Student: What surface does this nanobody cover on its target, an acyl carrier protein from Betaproteobacteria?
Target sequence: MTYEQFIEQIRNFIATRAKVQPQVIQADTPLIDSGYVDSLLLTELILFVEDLLGCNIDIDDFRISKFETIESIYQNYGHR
Starting nanobody: QVQLVETGGGLVQAGGSLRLSCATSGFTSNVYYEGWYRQAPGKERELVASIRWDGKTKYADSVKGRFTISRDNAKNTISLEMNSLKPDDTAVYYCNIRDLMDEDNNNWGQGTQVTVSS

In silico complex, binder last:
Amino acid sequence: MTYEQFIEQIRNFIATRAKVQPQVIQADTPLIDSGYVDSLLLTELILFVEDLLGCNIDIDDFRISKFETIESIYQNYGHR
Amino acid sequence: QVQLVETGGGLVQAGGSLRLSCATSGFTSNVYYEGWYRQAPGKERELVASIRWDGKTKYADSVKGRFTISRDNAKNTISLEMNSLKPDDTAVYYCNIRDLMDEDNNNWGQGTQVTVSS
Repeated sequence: MTYEQFIEQIRNFIATRAKVQPQVIQADTPLIDSGYVDSLLLTELILFVEDLLGCNIDIDDFRISKFETIESIYQNYGHR
Repeated sequence: QVQLVETGGGLVQAGGSLRLSCATSGFTSNVYYEGWYRQAPGKERELVASIRWDGKTKYADSVKGRFTISRDNAKNTISLEMNSLKPDDTAVYYCNIRDLMDEDNNNWGQGTQVTVSS
């Protein structure tokens, strides 16, 4: 999966569930602080990222800053 | 107010079994992590076993195959079944629940002593 494909998949997932236009979700958009990703959506987003990357996110050392933006998700998990 | 109440610690002979329980109340996050940690004298606190909101579990390598974490959602309890105990398992065991979205909402029990005699 290319970097751009990963970004587009996460953008569309968030935009659909937050009921916003995809254009308001950029790679550097603060997902949590903006309110686009609340606690319920975060449960779904973590599972989506795991499925997309074929991995298990290590929740015991999880920090919410890793999910602050789409770019930070990629930087922490996208390099498999 | 979040409350965590641990029970089940004690003294047991090597090869024996114990079951720890942790009753939780007042926690309201949808995305959370529950676990058992332990700390032996002179060592850092380490993860023993954990369970996430979706039921997925994780174990320290040193306890795999011997320990089982479980959650009873009807009773709001998590349990750690410990089998084939070794002297190296001697530690204070702590129950923990934390909100992954709000890092300030990280809650610990007071701990329960487990002592495994040789």

Tutor: It covers a helical face bearing target S39, L42, T43, I46 and E50, and a neighboring loop where I59 and F62 lie among acidic D58 and D60. Numbering is sequential along each chain, with no antibody scheme. All structures and effects here are computed, and none has been confirmed by experiment.

Student: The first step is V31L/K58Y/R98W. Binder V31 touches target S39, L42 and T43, K58 pairs with target D58 and D60, and R98 hydrogen bonds to the loop's backbone.

Tutor: This is predicted to be very harmful, and no reliable pose emerges. Removing positive charges beside an acidic loop may be responsible, but the mutations cannot be separated.

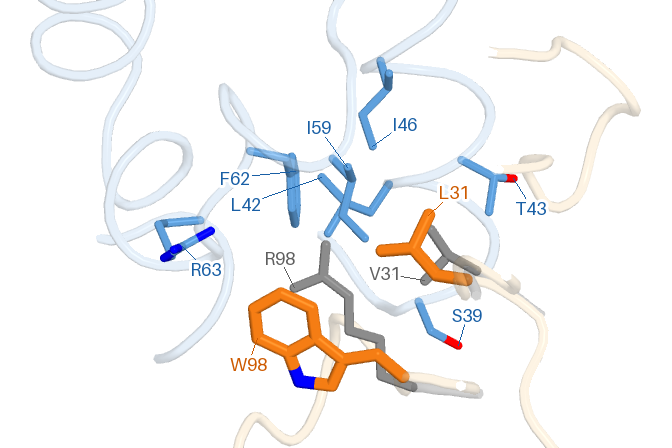
V31L and R98W near target S39, L42 and I59, with old side chains gray, new ones orange and target residues blue. In every panel, a dashed line is a polar contact in that particular model; some don't hold up in repeat predictions, and the text doesn't count them.

Student: What about N30L/R98K? Binder N30 hydrogen bonds to target S39, and R98 to the backbone of target I59 and D60.

Tutor: The modelled interface is about as good as before, so the starting design stays. L30 finds no lasting partner, while K98 bonds to the backbone of target I59 and F62. Lysine can plausibly stand in as a positive hydrogen bond donor.

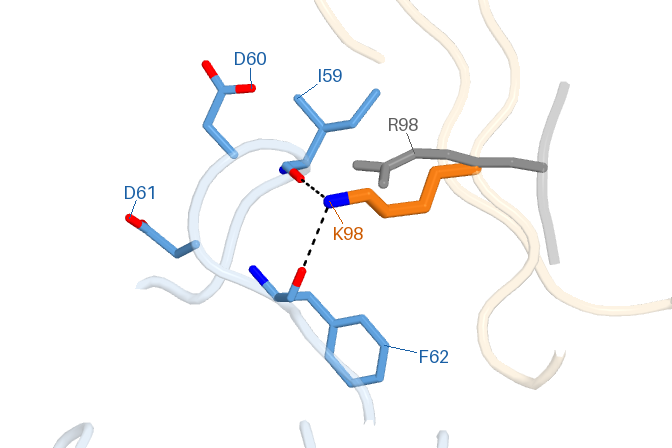
R98K beside target I59, D60 and F62.

Student: And L100R? Binder L100, in CDR3, rests on target I59 and F62.

Tutor: That design is predicted to bind more weakly. R100 reaches target S39, L42, F62 and I64, but leaves I59. Its charge probably sits poorly in such greasy surroundings.

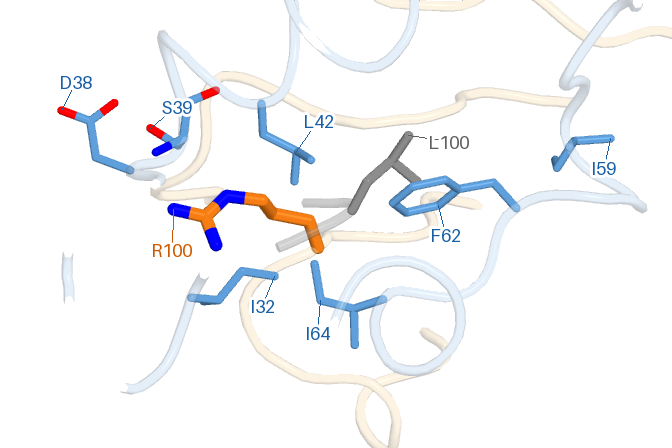
L100R among target L42, I59, F62 and I64.

Student: Next is V31F/R98N, replacing the binder's valine against the helix and its arginine on the loop backbone.

Tutor: The modelled interface deteriorates. F31 spreads over target L42, T43, I46 and F62, while N98 holds nothing consistently. The ring may crowd the helix, or asparagine may be too short to reach the loop.

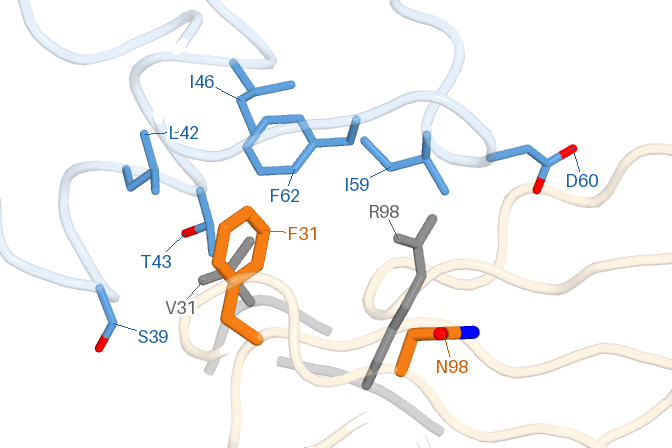
V31F and R98N with target L42, I46, I59 and D60.

Student: How does Y33D/R98K/M101L fare? Besides R98's backbone bonds, this involves binder Y33 on target I59 and D60, and M101 on target I32, D38, S39 and L42.

Tutor: It is predicted to diminish binding sharply, leaving no trustworthy pose. R98K was tolerated earlier, so suspicion falls on an aspartate facing the acidic loop, or on losing methionine's flexible reach.

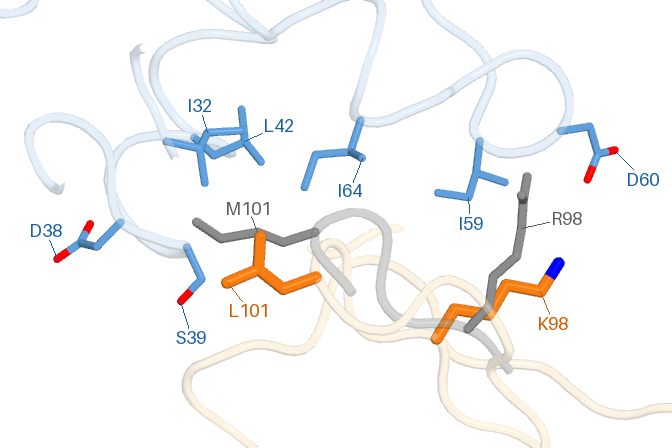
M101L and R98K with target I32, L42, I59 and D60.

Student: Then N30I/W53F. Binder N30 bonds to target S39, and W53, in CDR2, lies on target T43, I46 and I59.

Tutor: The pair is predicted to boost binding and becomes the running best. I30 touches target S39 and L40, F53 keeps T43 and I46, and binder Y33 gains a bond to the backbone of target I57. Both new side chains plausibly suit the helix's nonpolar surface, though neither earns the credit alone.

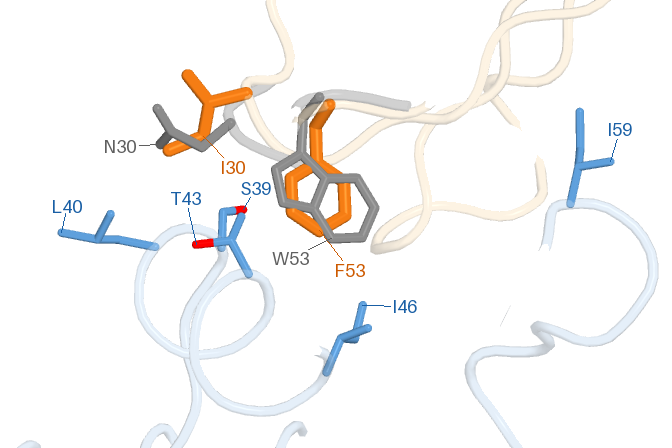
W53F and N30I against target S39, L40, T43 and I46.

Student: On that design, what does T57I/E103D do? Binder T57 has no regular target contact, and E103 leans on target I64.

Tutor: It is predicted to be harmless but no help, so it is set aside. Binder I57 also stays clear of the target, while D103 touches target R63 and I64 and bonds to I64's backbone. Lost packing, including binder M101 on target I32, may offset that.

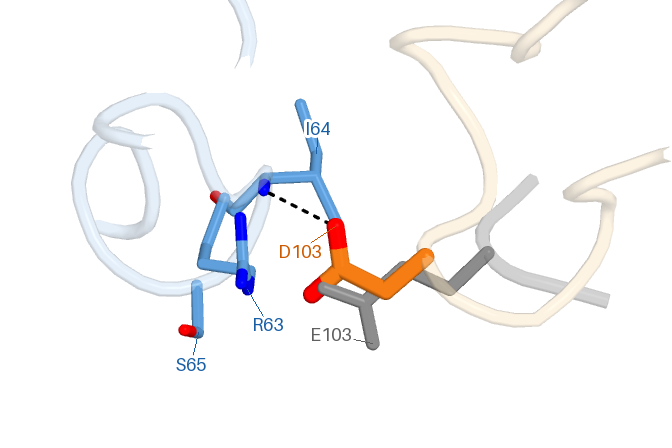
E103D beside target R63, I64 and S65.

Student: What of F53T/L100F? Binder F53 covers target T43 and I46, and L100 touches target F62.

Tutor: The modelled interface deteriorates badly. T53 only grazes target T43, while F100 extends along the helix and binder V31 loses its contacts there. The ring at 53 is probably missed, and the new one may displace a neighbor.

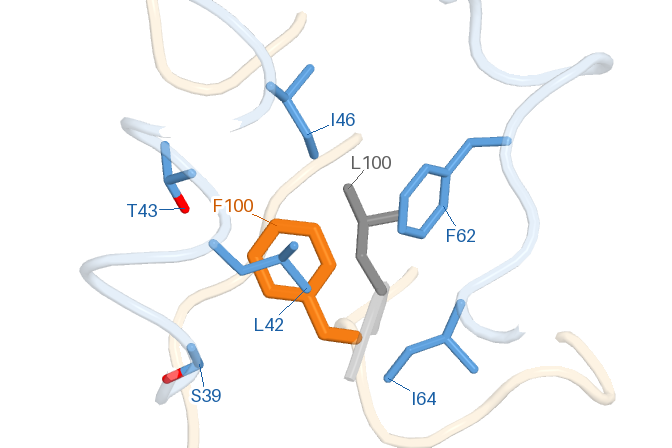
L100F with target L42, T43, I46 and F62.

Student: Now V31R/R52N/K58H. Binder V31 sits on the helix, while R52 and K58 form salt bridges with target E50 and D58, respectively.

Tutor: Binding is predicted to be far weaker, with no dependable pose. Giving up those bridges while pushing a long, charged side chain against the helix could explain it.

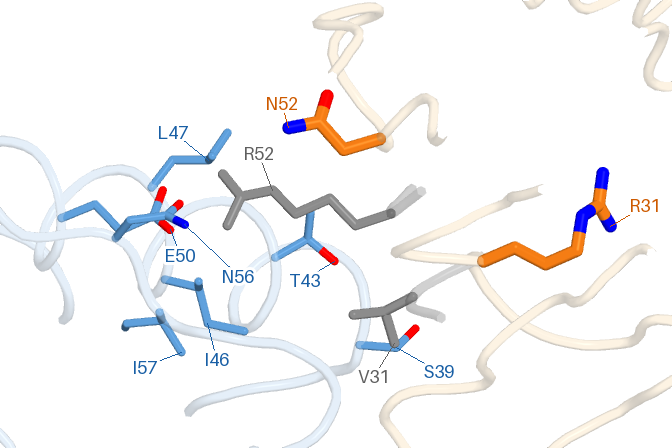
R52N and V31R near target S39, T43 and E50.

Student: And E103D by itself, where the binder's glutamate touches target I64?

Tutor: Predicted binding is essentially unchanged, and the running best stands. D103 adds contact with target R63 and hydrogen bonds to I64 and S65, but some packing elsewhere slips. Extra bonds at an exposed edge may be worth little, since water competes for them.

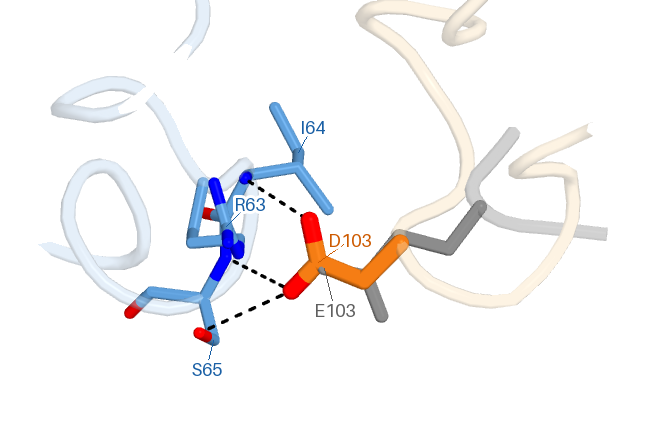
E103D with target R63, I64 and S65.

Student: What happens with V31A? That binder valine contacts target S39, L42 and T43.

Tutor: It is predicted to bind more tightly, and is carried forward. A31 touches only target S39, while binder F53 gains target L47. A smaller side chain may let the neighboring ring settle against the helix.

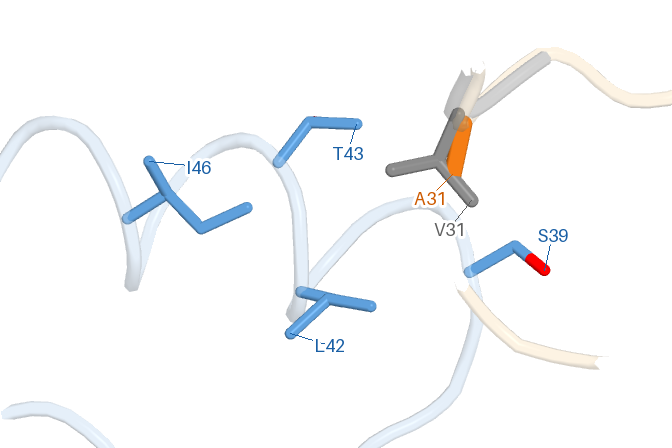
V31A facing target S39, L42 and T43.

Student: Next comes Y33F/F53W/E103P. Binder Y33 bonds to target I57's backbone and touches D58, I59 and F62. F53 covers target T43, I46 and L47, and E103 meets target I64.

Tutor: The modelled interface holds about level, so these are not kept. F33 retains the packing without the bond, W53 covers target T43 and I46, and P103 still meets I64. Neither the tyrosine hydroxyl nor the glutamate's charge seems essential.

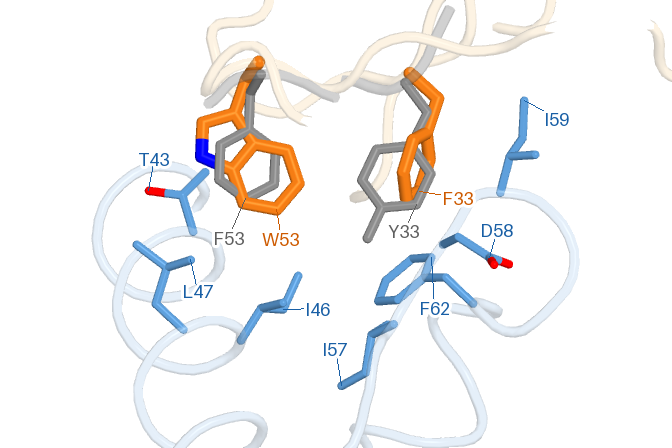
Y33F and F53W with target T43, I46, I57 and I59.

Student: And Y33V/F53Y/L100I? These replace the binder's tyrosine on the loop, phenylalanine on the helix and leucine on target F62.

Tutor: Together they are predicted to be harmful. V33 touches target I59 and D60, and I100 touches L42 and F62. Y53 bonds to target T43's backbone but leaves I46 and L47. That lost nonpolar cover may be the cost, though it is not isolated.

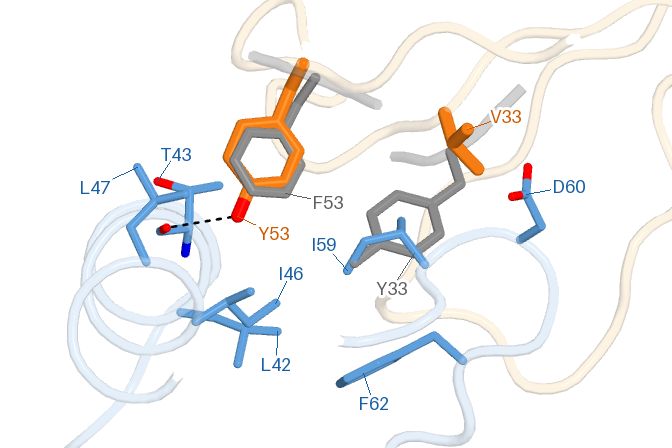
Y33V and F53Y near target T43, I46, I59 and D60.

Student: What about A31T, where the binder's alanine touches target S39?

Tutor: Threonine is predicted to diminish binding. It meets target T43 instead, binder F53 loses target L47, and binder K58 loses a bridge to target D60. Like valine, it branches near the backbone, which suggests space is tight here.

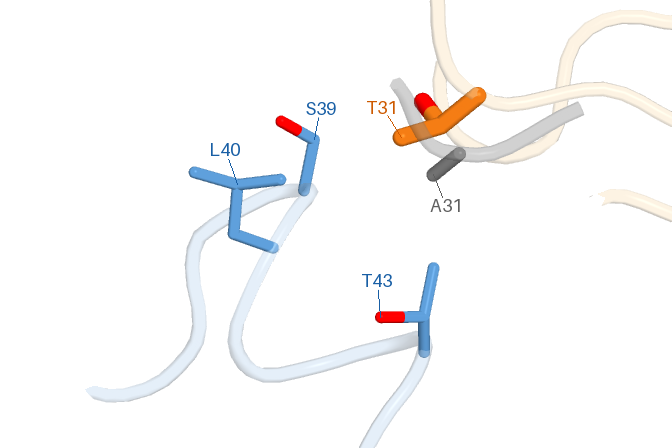
A31T beside target S39, L40 and T43.

Student: Then F53L/N96V. Binder F53 spans target T43, I46 and L47, while N96 just brushes target I59.

Tutor: This is predicted to bind much more weakly. L53 hardly reaches target T43, and V96 has no stable contact. As with threonine at 53, the helix loses its cover, hinting that a broad ring is needed, though both steps included another mutation.

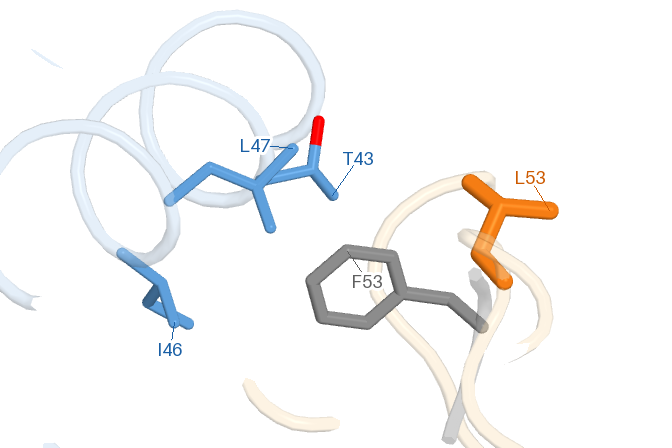
F53L opposite target T43, I46 and L47.

Student: How about Y33W/E34D/R98D? Binder Y33 lies along the loop, E34 grazes target I59, and R98 bonds to the backbone of target I59 and F62, near positive R63.

Tutor: The combination is predicted to be severely harmful. W33 keeps the packing but not tyrosine's hydrogen bond, D34 loses touch, and D98 scarcely reaches target I59. Aspartate cannot donate arginine's backbone bonds and brings negative charge toward an acidic loop, which may outweigh any relief near target R63.

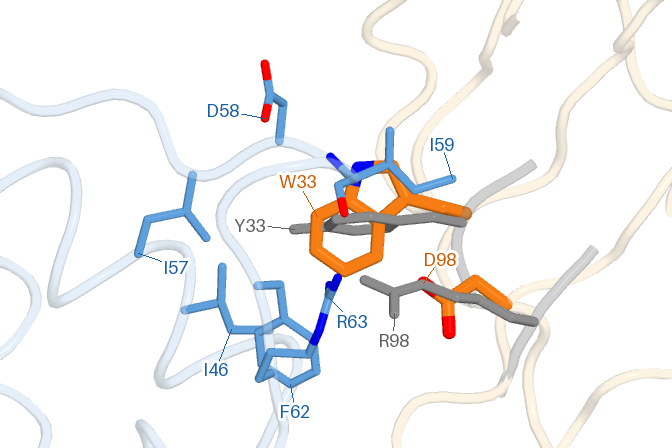
Y33W and R98D with target D58, I59, F62 and R63.

Student: And Y33A/T57I/E103D? Binder Y33 contacts target I57, D58, I59 and F62, T57 has no regular partner, and E103 touches target I64.

Tutor: The modelled interface improves, making this the running best. A33 touches only target I59, binder I57 stays off the target, and D103 meets target R63 and I64's backbone. Binder R52 now rests on target I59, and R98 on D60. T57I/E103D was neutral in an earlier background, so Y33A is the likeliest contributor, perhaps by making room for those arginines, but it is never tested alone.

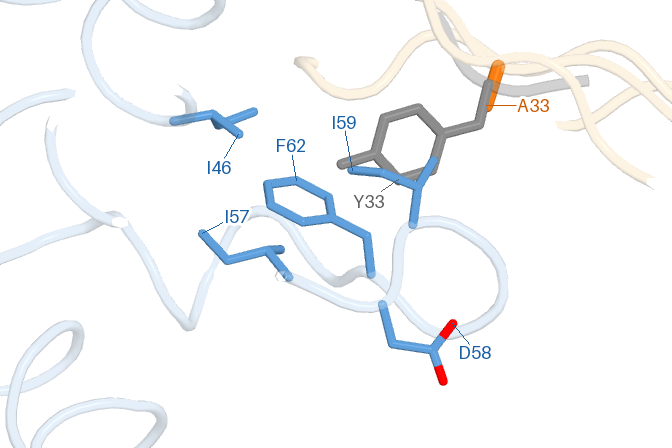
Y33A beside target I57, D58, I59 and F62.

Student: What does A31S/L100W do? Binder A31 touches target S39, and L100 sits on target I59 and F62.

Tutor: The modelled interface deteriorates, and the pose shifts. S31 loses its contact, W100 lies across target L42, T43, I46 and F62, and binder K58 loses its bridge to target D60. Tryptophan's bulk may force the rearrangement, although serine could contribute.

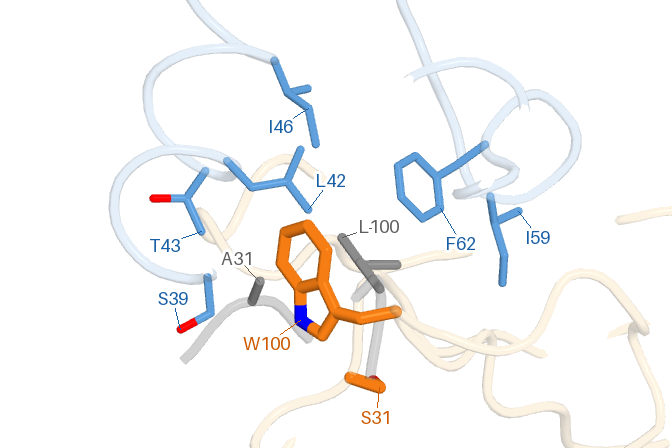
L100W and A31S near target S39, L42, I46 and F62.

Student: And S29R/A31L/R52V? Binder S29 skims target S39, A31 rests on it, and R52 pairs with target E50 while touching I59.

Tutor: These are predicted to diminish binding greatly. R29 finds no partner, L31 presses on target S39, L42 and T43, and V52 keeps I59 but cannot pair with E50. The missing salt bridge and renewed bulk at 31 are both plausible causes.

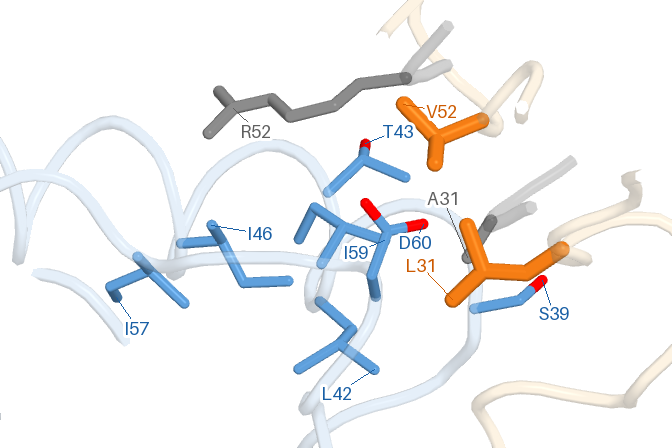
R52V and A31L with target S39, L42, T43 and I59.

Student: Which design comes out best overall?

Tutor: The one carrying N30I/V31A/Y33A/W53F/T57I/E103D. It is predicted to bind far more tightly than the start, with a confidently modelled interface.
Final sequence: QVQLVETGGGLVQAGGSLRLSCATSGFTSIAYAEGWYRQAPGKERELVASIRFDGKIKYADSVKGRFTISRDNAKNTISLEMNSLKPDDTAVYYCNIRDLMDDDNNNWGQGTQVTVSS

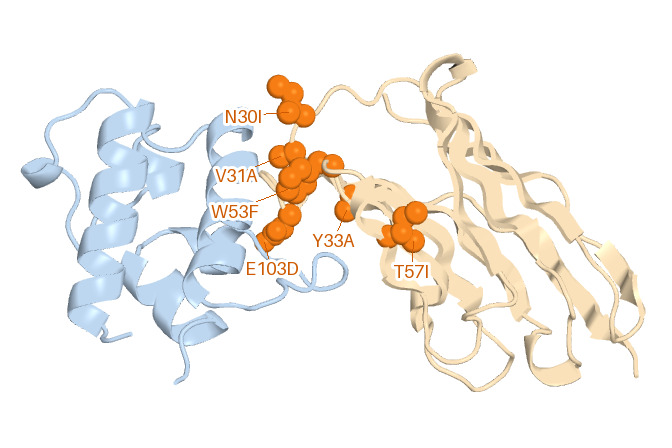
The final complex, with the target pale blue, the binder pale orange and side chains that differ from the start as orange spheres.

Student: So what does this target want from a binder?

Tutor: The predictions favor nonpolar cover flanked by positive charges. On the binder, that means an aromatic ring at 53, with phenylalanine spanning target T43, I46 and L47, and leucine at 100 against target I59 and F62. M101 stays on target D38, S39 and L42, though it is little tested. Binder R52 and K58 pair with target E50, D58 and D60, while arginine or lysine at 98 bonds to the loop backbone.

Alanine is favored at binder 31 and, less certainly, at 33, whereas 57 and 103 appear tolerant. The predictions argue against larger side chains at 31, charge or big rings at 100, losing the ring at 53, and stripping positive charge from 52, 58 or 98. Most of those warnings come from combined mutations, so they are less secure than the single changes at 31 and 100.